Side-chain substitutions in a nanobody against an Actinomyces Imm1 protein

The target was an Imm1 family immunity protein from Actinomyces, or possibly one domain of it. Its site lay mostly on strands and partly on loops, mixing aromatic and sulfur-containing side chains with several acidic ones.

Target sequence: MTERKDADMSAKHTVSWDDESGGHDSTESVDTIDLLIRKLNGLSRNCVMIFDDPQTIGVGGGENGKVIVYRTEDGATFYNLIGDQKADGTTELFACGQPGEFPDRTIVDIGIAALAVREFLSGKPSSFVWEMDE

The binder was a 122-residue nanobody that met the site with all three of its binding loops, CDR1, CDR2 and CDR3.

Starting binder sequence: QVQLVESGGGLVQAGGSLRLSCAASGFITFILRIAWFRRAPGKEREFVAAIMWRVDRTFYTDSVKGRFTISRDHAKNTVSLQMNSLRPEDTAVYYCAAGFMPGLRINDYAYWGQGTRVTVSA

Folding the sequences together gives this model.
Amino acid sequence: MTERKDADMSAKHTVSWDDESGGHDSTESVDTIDLLIRKLNGLSRNCVMIFDDPQTIGVGGGENGKVIVYRTEDGATFYNLIGDQKADGTTELFACGQPGEFPDRTIVDIGIAALAVREFLSGKPSSFVWEMDE
Amino acid sequence: QVQLVESGGGLVQAGGSLRLSCAASGFITFILRIAWFRRAPGKEREFVAAIMWRVDRTFYTDSVKGRFTISRDHAKNTVSLQMNSLRPEDTAVYYCAAGFMPGLRINDYAYWGQGTRVTVSA
Repeated sequence: MTERKDADMSAKHTVSWDDESGGHDSTESVDTIDLLIRKLNGLSRNCVMIFDDPQTIGVGGGENGKVIVYRTEDGATFYNLIGDQKADGTTELFACGQPGEFPDRTIVDIGIAALAVREFLSGKPSSFVWEMDE
Repeated sequence: QVQLVESGGGLVQAGGSLRLSCAASGFITFILRIAWFRRAPGKEREFVAAIMWRVDRTFYTDSVKGRFTISRDHAKNTVSLQMNSLRPEDTAVYYCAAGFMPGLRINDYAYWGQGTRVTVSA
């Protein structure tokens, strides 16, 4: 049984992210990853992906401070972070290099996304609602 | 930006084999999976096979199971489709596609190659 590292905030993680010069791969602390997420703008900065193969969590979007968050622990089954469970519409976001139409219930504020990612990287059980993507 | 280039198409007799290749270039880090679709004359594009980018988990449409194998060469950033026991109904233009978000349906793929033609003669 694979155990994630708990409470090691100095740990570095493999991350892919973008800015106006293009895409980047680097190894960053949790605090730096938090900053990268908070800089998302849905244009030149529209994706942050954190890898611990096959485990991945990705944050896409950023226009008007809105993002989607997905995660996977096996590389094949994906879960979406749920914000307002009662939201019934869809919104188009530019996320991770492509436009997509996303259920409004999966669209969250950047601050919520940053908290969810920090929790994921801590190895603690999630306090957020996740829904399996088919 | 991602570019996908297919190769390996051609004319083959029924029962024969072909190996298609899809080369991915550009910013490929956000790719979650690569798939092959095909379009037979007069038909809509249909899913053939997919492979997850970071894990060798694969998916196949029923009509190709046991005959086609999708694989990834991690060092070359290529995905191959080995097609064995080919039938005339496999005749189509084969497209490579890259998806960056969860989902396996045609609308979940943002980047597409130009296609490579496979003709299987009776």

All structures and outcomes here are computed predictions, unverified by experiment. Numbering runs sequentially along each chain and follows no antibody scheme. Every substitution was made in the binder, and each mutant was built on and compared with the running best, initially the starting design.

1. Taken alone, the F100H mutant was predicted to bind about as tightly as the running best. In CDR3, histidine kept phenylalanine's packing and backbone hydrogen bond with target Gln98, and added packing and a hydrogen bond at target Cys96. These extra contacts brought no clear benefit, so Phe100 stayed.

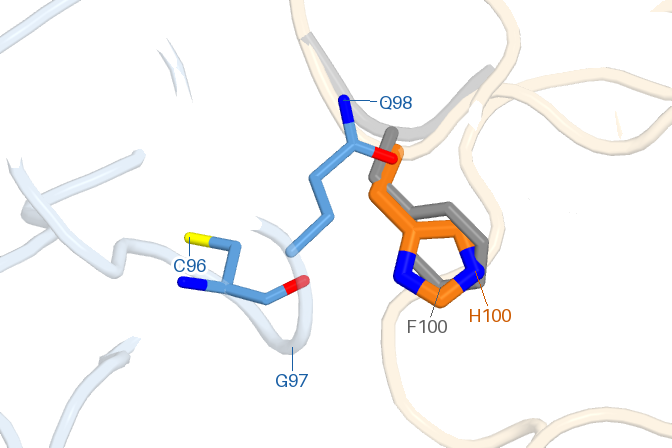
F100H beside target Cys96, Gly97 and Gln98, with the old side chain gray, the new one orange and target residues blue. Here and below, any dashes link polar atoms that lie close in one sampled model; the description keeps to bonds found in a majority of the models.

2. For L104R, the direction of predicted binding was upward. Leu104 in CDR3 had no steady partner on the target, whereas arginine just reached target Glu134. A positive charge near that acidic residue may have helped, although so faint a contact leaves the reason uncertain. L104R was carried forward.

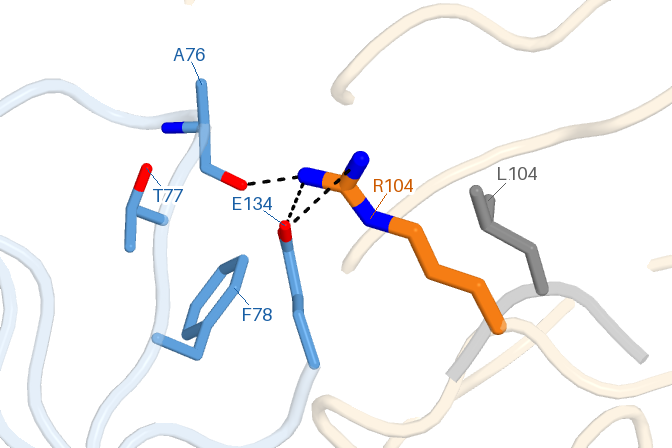
L104R with target Ala76, Phe78 and Glu134.

3. P102Y gave a far worse binder in the model. Pro102 in CDR3 had rested against target Tyr70, Phe78 and Asp133. Tyrosine lay against target Ile68 and Phe102 instead, and the binder shifted position. Proline's compact ring, which also restrains the backbone, probably fitted where a large aromatic group could not.

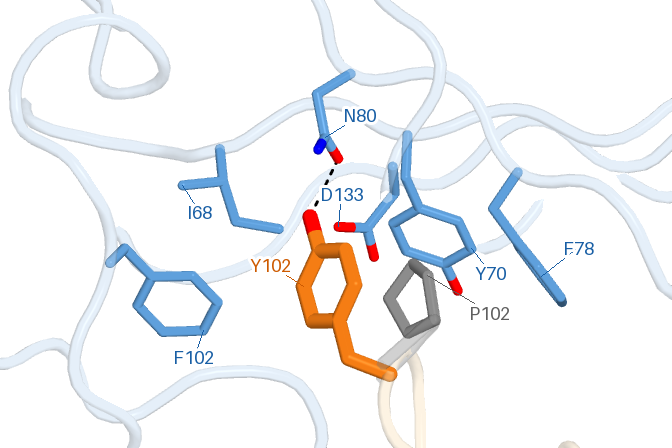
P102Y with target Ile68, Tyr70, Phe78, Phe102 and Asp133.

4. With M52N and P102L, computed affinity was greatly diminished versus the running best. In CDR2, Asn52 traded methionine's packing against target Phe78 for a hydrogen bond to the backbone of target Gly75. Leu102 kept target Phe78 but lost Tyr70 and Asp133. Either loss of packing could have been responsible.

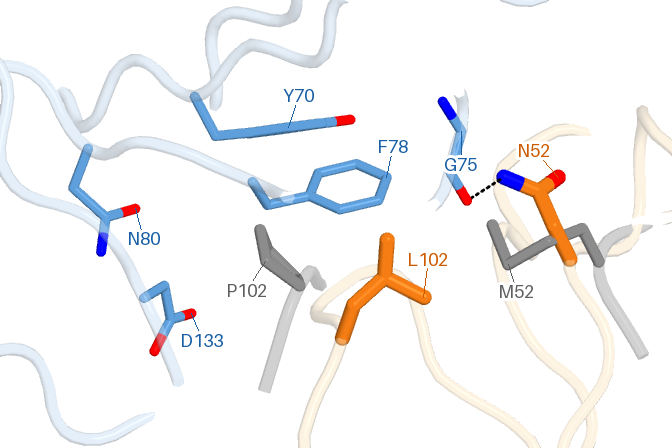
M52N and P102L with target Tyr70, Gly75, Phe78 and Asp133.

5. The predicted outcome of R57T was a more stable complex. Arg57 in CDR2 had only grazed target Asp74 and Ala76. Threonine settled against that alanine, and binder Val55 gained contact with target Pro54. A short, branched side chain seemingly suited this loop surface better than a long, flexible one. R57T joined L104R in the running best.

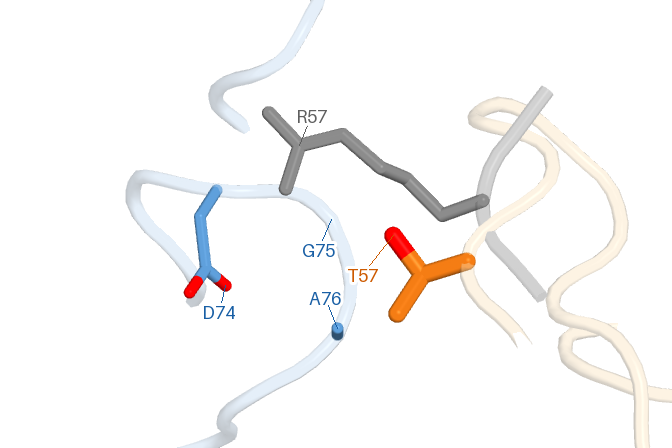
R57T with target Asp74, Gly75 and Ala76.

6. Upon R54E and M101K, the complex was expected to form far less readily. Arg54 in CDR2 had made a salt bridge with target Asp53, which negatively charged glutamate could not keep. Met101 in CDR3 had nestled among target Ile68, Tyr70, Ala95, Cys96, Gln98 and Phe102, whereas lysine only brushed the target, and the binder moved. Both the charge reversal and a charge facing a largely nonpolar patch were plausible causes.

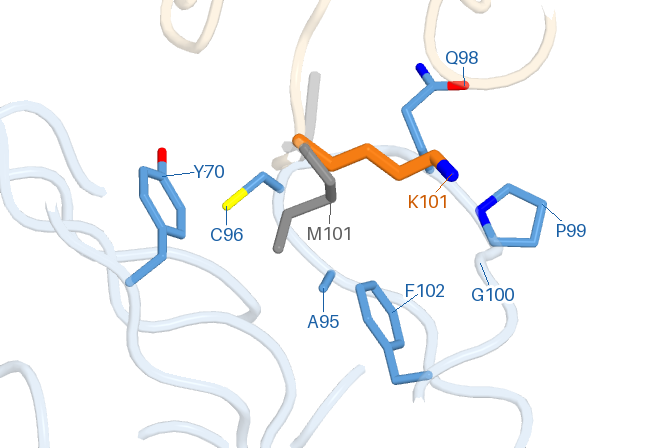
M101K with target Tyr70, Ala95, Cys96, Gln98 and Phe102.

7. Taken alone, the R54Y mutant was predicted to bind far less tightly than the running best. Tyrosine stayed against target Phe51 and formed hydrogen bonds to target Ser16 and Asp25, but the salt bridge disappeared. The pose changed, with binder Leu32 leaving target Tyr70 and binder Met52 leaving target Ala76 and Phe78. The new hydrogen bonds apparently could not repay those losses.

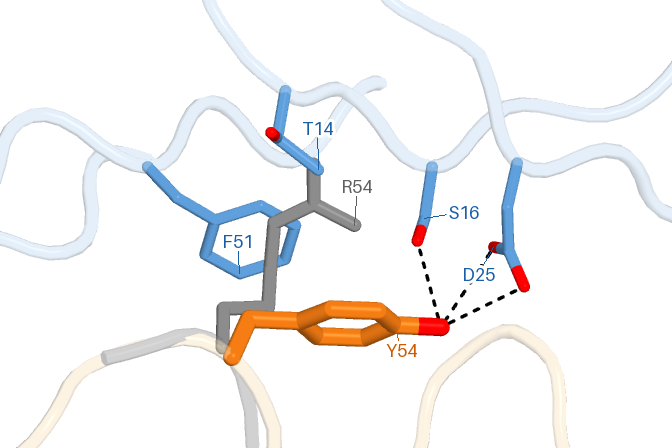
R54Y with target Ser16, Asp25 and Phe51, the old binder superimposed on the new pose.

8. For P102K, predicted binding went sharply downward. Lysine retained contact with target Asp133, without forming a salt bridge, and lost target Tyr70 and Phe78. Binder Met101 also lost target Ile68 and Ala95. Together with the tyrosine and leucine mutants, this suggested that proline both fitted the aromatic surface and helped position its neighbor.

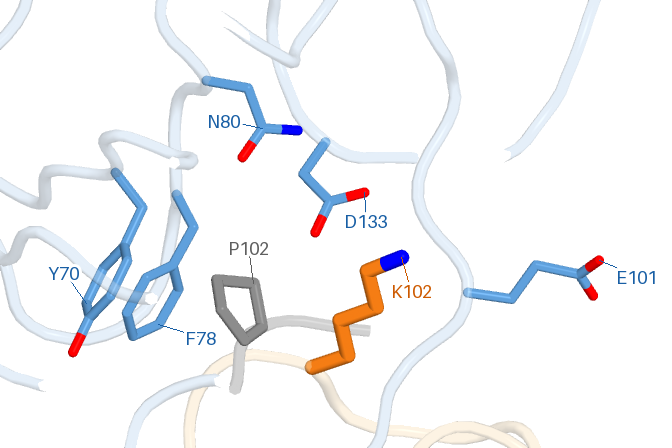
P102K with target Tyr70, Phe78 and Asp133.

9. F30L with G103E made a far worse binder by prediction. Phe30 in CDR1 had covered target Ser16, Trp17, Asp18, Cys47, Met49 and Cys96, while Gly103 in CDR3 lightly touched target Asp133. The mutant could not be placed reliably, so its contacts were unknown. Losing the broad ring could have hurt, as could putting an acid near that aspartate.

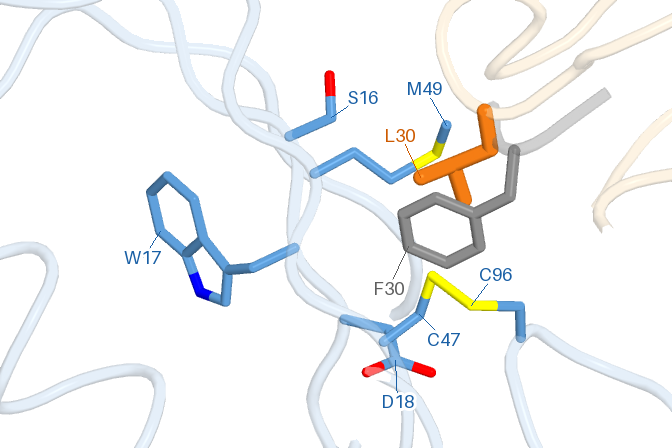
F30L with target Ser16, Trp17, Asp18, Cys47 and Met49.

10. With F30P and G103E, modelled affinity fell far below that of the running best. Pro30 reached much of the same patch but missed target Asp18 and Cys96, and Glu103 only skimmed target Gln98 and Phe102. The binder shifted, and its Phe27 and Met52 lost contacts. Because this mutant and the previous one shared G103E, neither isolated the role of position 30.

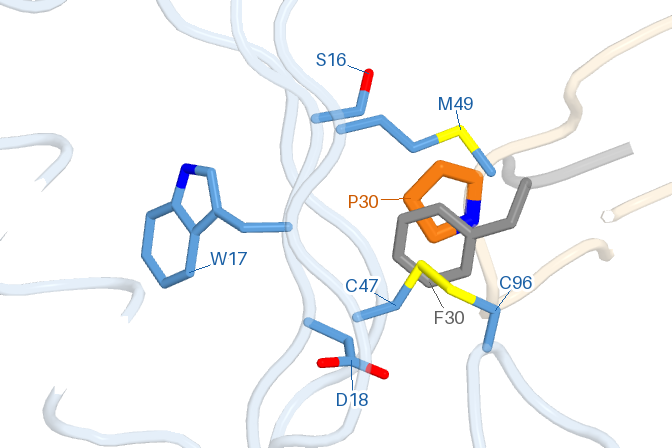
F30P with target Ser16, Trp17, Asp18, Met49 and Cys96.

11. The computed outcome of M52L with F100H was a much less stable complex. Leu52 kept target Phe78 but exchanged target Ala76 for Gly75, and His100 made the same contacts as in the first mutant. The salt bridge from binder Arg54 was lost, as was a backbone hydrogen bond from binder Asp108 to target Gln98. Suspicion fell on M52L because F100H alone had been neutral, though in an earlier background.

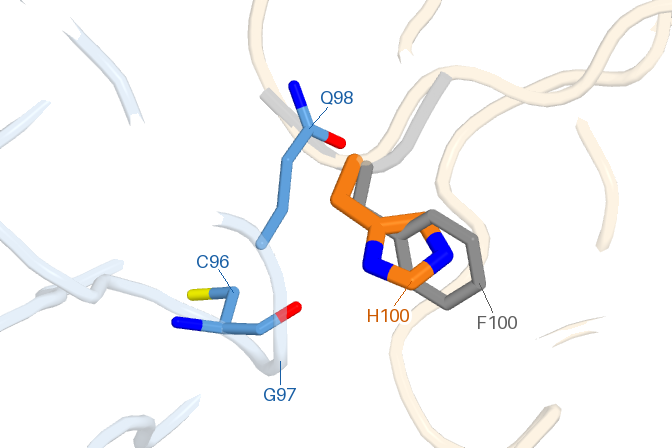
F100H with target Cys96, Gly97 and Gln98.

12. Upon F100Q and A110W, the complex was predicted to form far more readily. Gln100 kept the backbone hydrogen bond to target Gln98 and added a hydrogen bond to the backbone of target Cys96. Also in CDR3, Trp110 spread across target Gln98 and Pro99, where alanine had reached only Gln98. In CDR1, Phe27 gained target His24 and Asp25, and binder Thr29 formed a hydrogen bond to that aspartate. Tryptophan's broad ring and glutamine's amide may both have helped, but neither was tested alone. Both were carried forward.

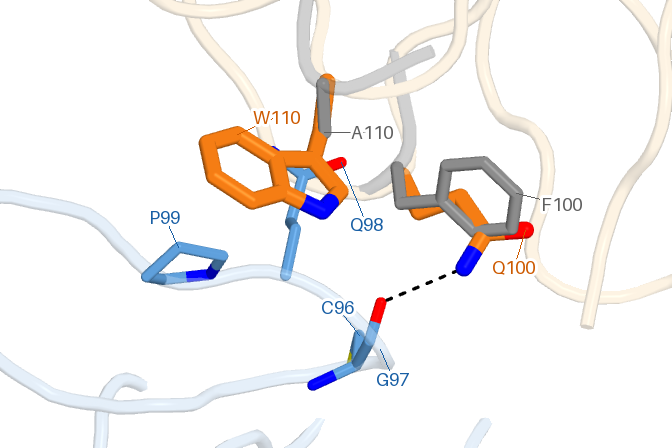
F100Q and A110W with target Cys96, Gln98 and Pro99.

13. Taken together, F30D and Q100L were expected to leave the nanobody bound far less tightly than the running best. No dependable pose emerged to explain the result. Aspartate replaced a ring that had lain against target Trp17, Cys47 and Met49, and leucine's side chain could not form a hydrogen bond to target Cys96, so either may have been costly.

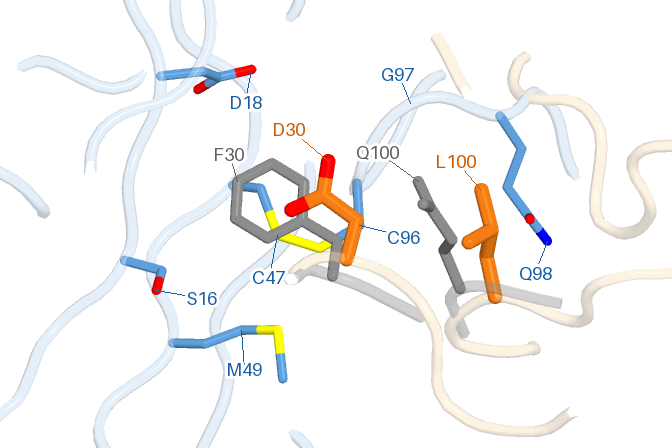
F30D and Q100L superimposed on the earlier pose, with target Asp18, Met49, Cys96 and Gln98.

14. For F30N with M52F, predicted binding moved steeply downward. Again the mutant's placement was too uncertain to read. Small, polar asparagine may have covered the Phe30 patch poorly, and rigid phenylalanine may not have matched methionine's fit against target Ala76 and Phe78. The effects could not be separated.

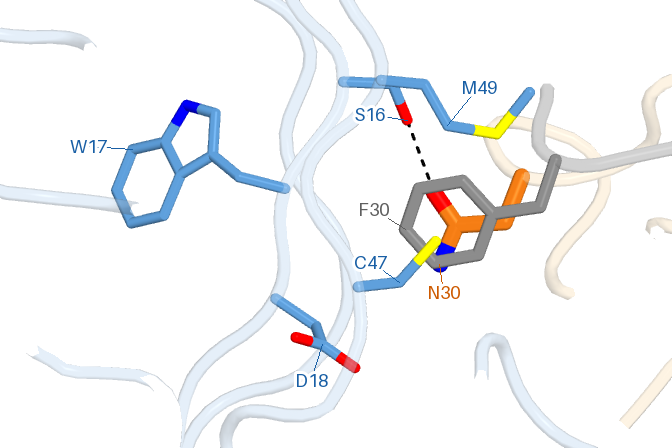
F30N with target Ser16, Trp17, Asp18, Cys47 and Met49.

15. F27M yielded a far worse binder in the model. Phe27 had lain along target Gly23, His24 and Asp25, whereas methionine reached only target Gly22 and Gly23. Binder Thr29 lost its hydrogen bond to target Asp25 and its contact with target Phe51. The flat ring probably helped seat this stretch of CDR1 on the strand.

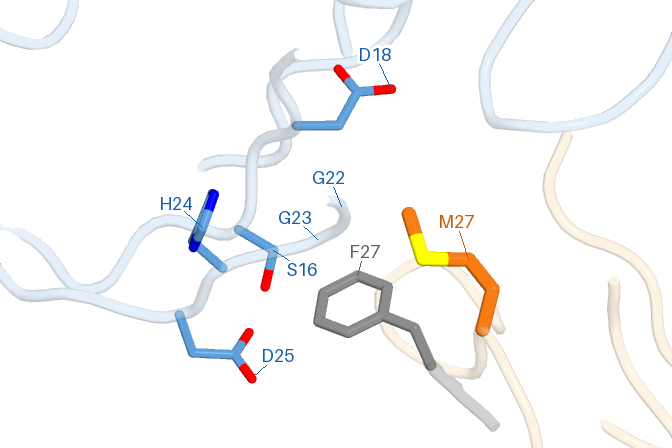
F27M with target Gly22, Gly23, His24 and Asp25.

16. With F27I, predicted affinity was greatly reduced from the running best. Isoleucine made only glancing contact with target Gly23, and binder Thr29 lost the same interactions as with methionine. Since both a flexible and a branched nonpolar residue fell short, aromatic shape seemed to matter beyond hydrophobicity.

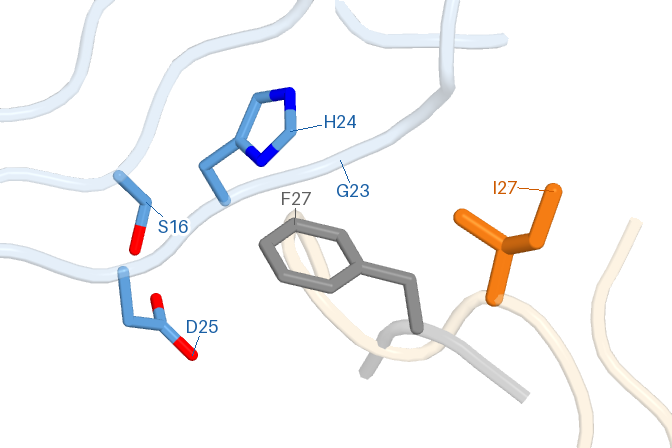
F27I with target Gly23, His24 and Asp25.

17. The modelled outcome of R54K with M101F was a strongly destabilized complex. Lys54 formed its salt bridge with target Asp25 instead of Asp53. Phe101 kept target Tyr70, Ala95 and Phe102 but lost Ile68, Cys96 and Gln98. The binder shifted, and its Phe27 left target His24 and Asp25. Preserving charge and nonpolar character was not enough, though either substitution might have been responsible.

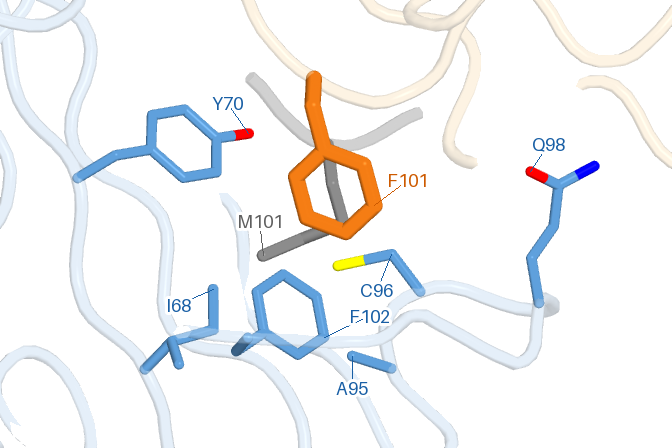
M101F with target Ile68, Tyr70, Ala95, Cys96, Gln98 and Phe102.

The best design overall was mutant 12, which carried R57T, F100Q, L104R and A110W and was predicted to bind far better than the starting design.

Final binder sequence: QVQLVESGGGLVQAGGSLRLSCAASGFITFILRIAWFRRAPGKEREFVAAIMWRVDTTFYTDSVKGRFTISRDHAKNTVSLQMNSLRPEDTAVYYCAAGQMPGRRINDYWYWGQGTRVTVSA

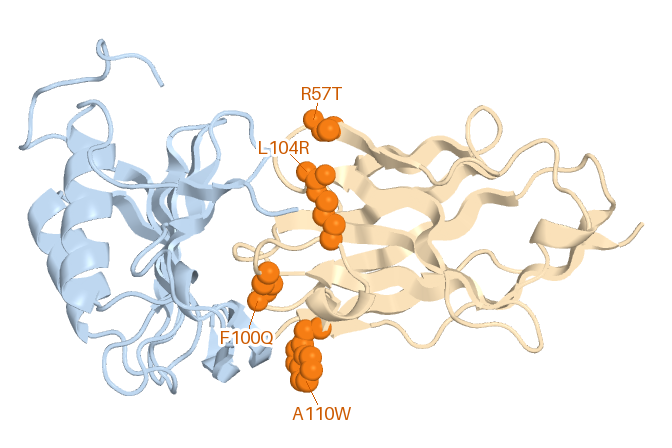
The whole final complex, with the target pale blue, the binder pale orange and side chains that differ from the start as orange spheres.

Against this target, the predictions favored aromatic rings in CDR1, with Phe27 along target Gly23 to Asp25 and Phe30 over the patch around target Trp17 and Met49. In CDR2 they favored flexible Met52 against target Ala76 and Phe78, Arg54 paired with target Asp53, and a small threonine at 57. In CDR3 they favored Met101 in the nonpolar patch around target Ile68 and Tyr70, compact Pro102 beside it, Arg104 near target Glu134, and the combination of polar Gln100 and bulky Trp110 along target Cys96 to Pro99. The evidence was most direct at binder positions 27, 54, 57, 102 and 104, where single substitutions changed the outcome, while 30, 52, 101, 103 and 110 were only ever changed in pairs.

The predictions disfavored aliphatic replacements for Phe27, larger residues in place of Pro102 and loss of the Arg54 salt bridge. More tentatively, they argued against replacing Phe30 or either interface methionine, and against an acid at 103. New hydrogen bonds did not rescue mutants that gave up established packing, so the favored designs added contact while leaving all three loops seated.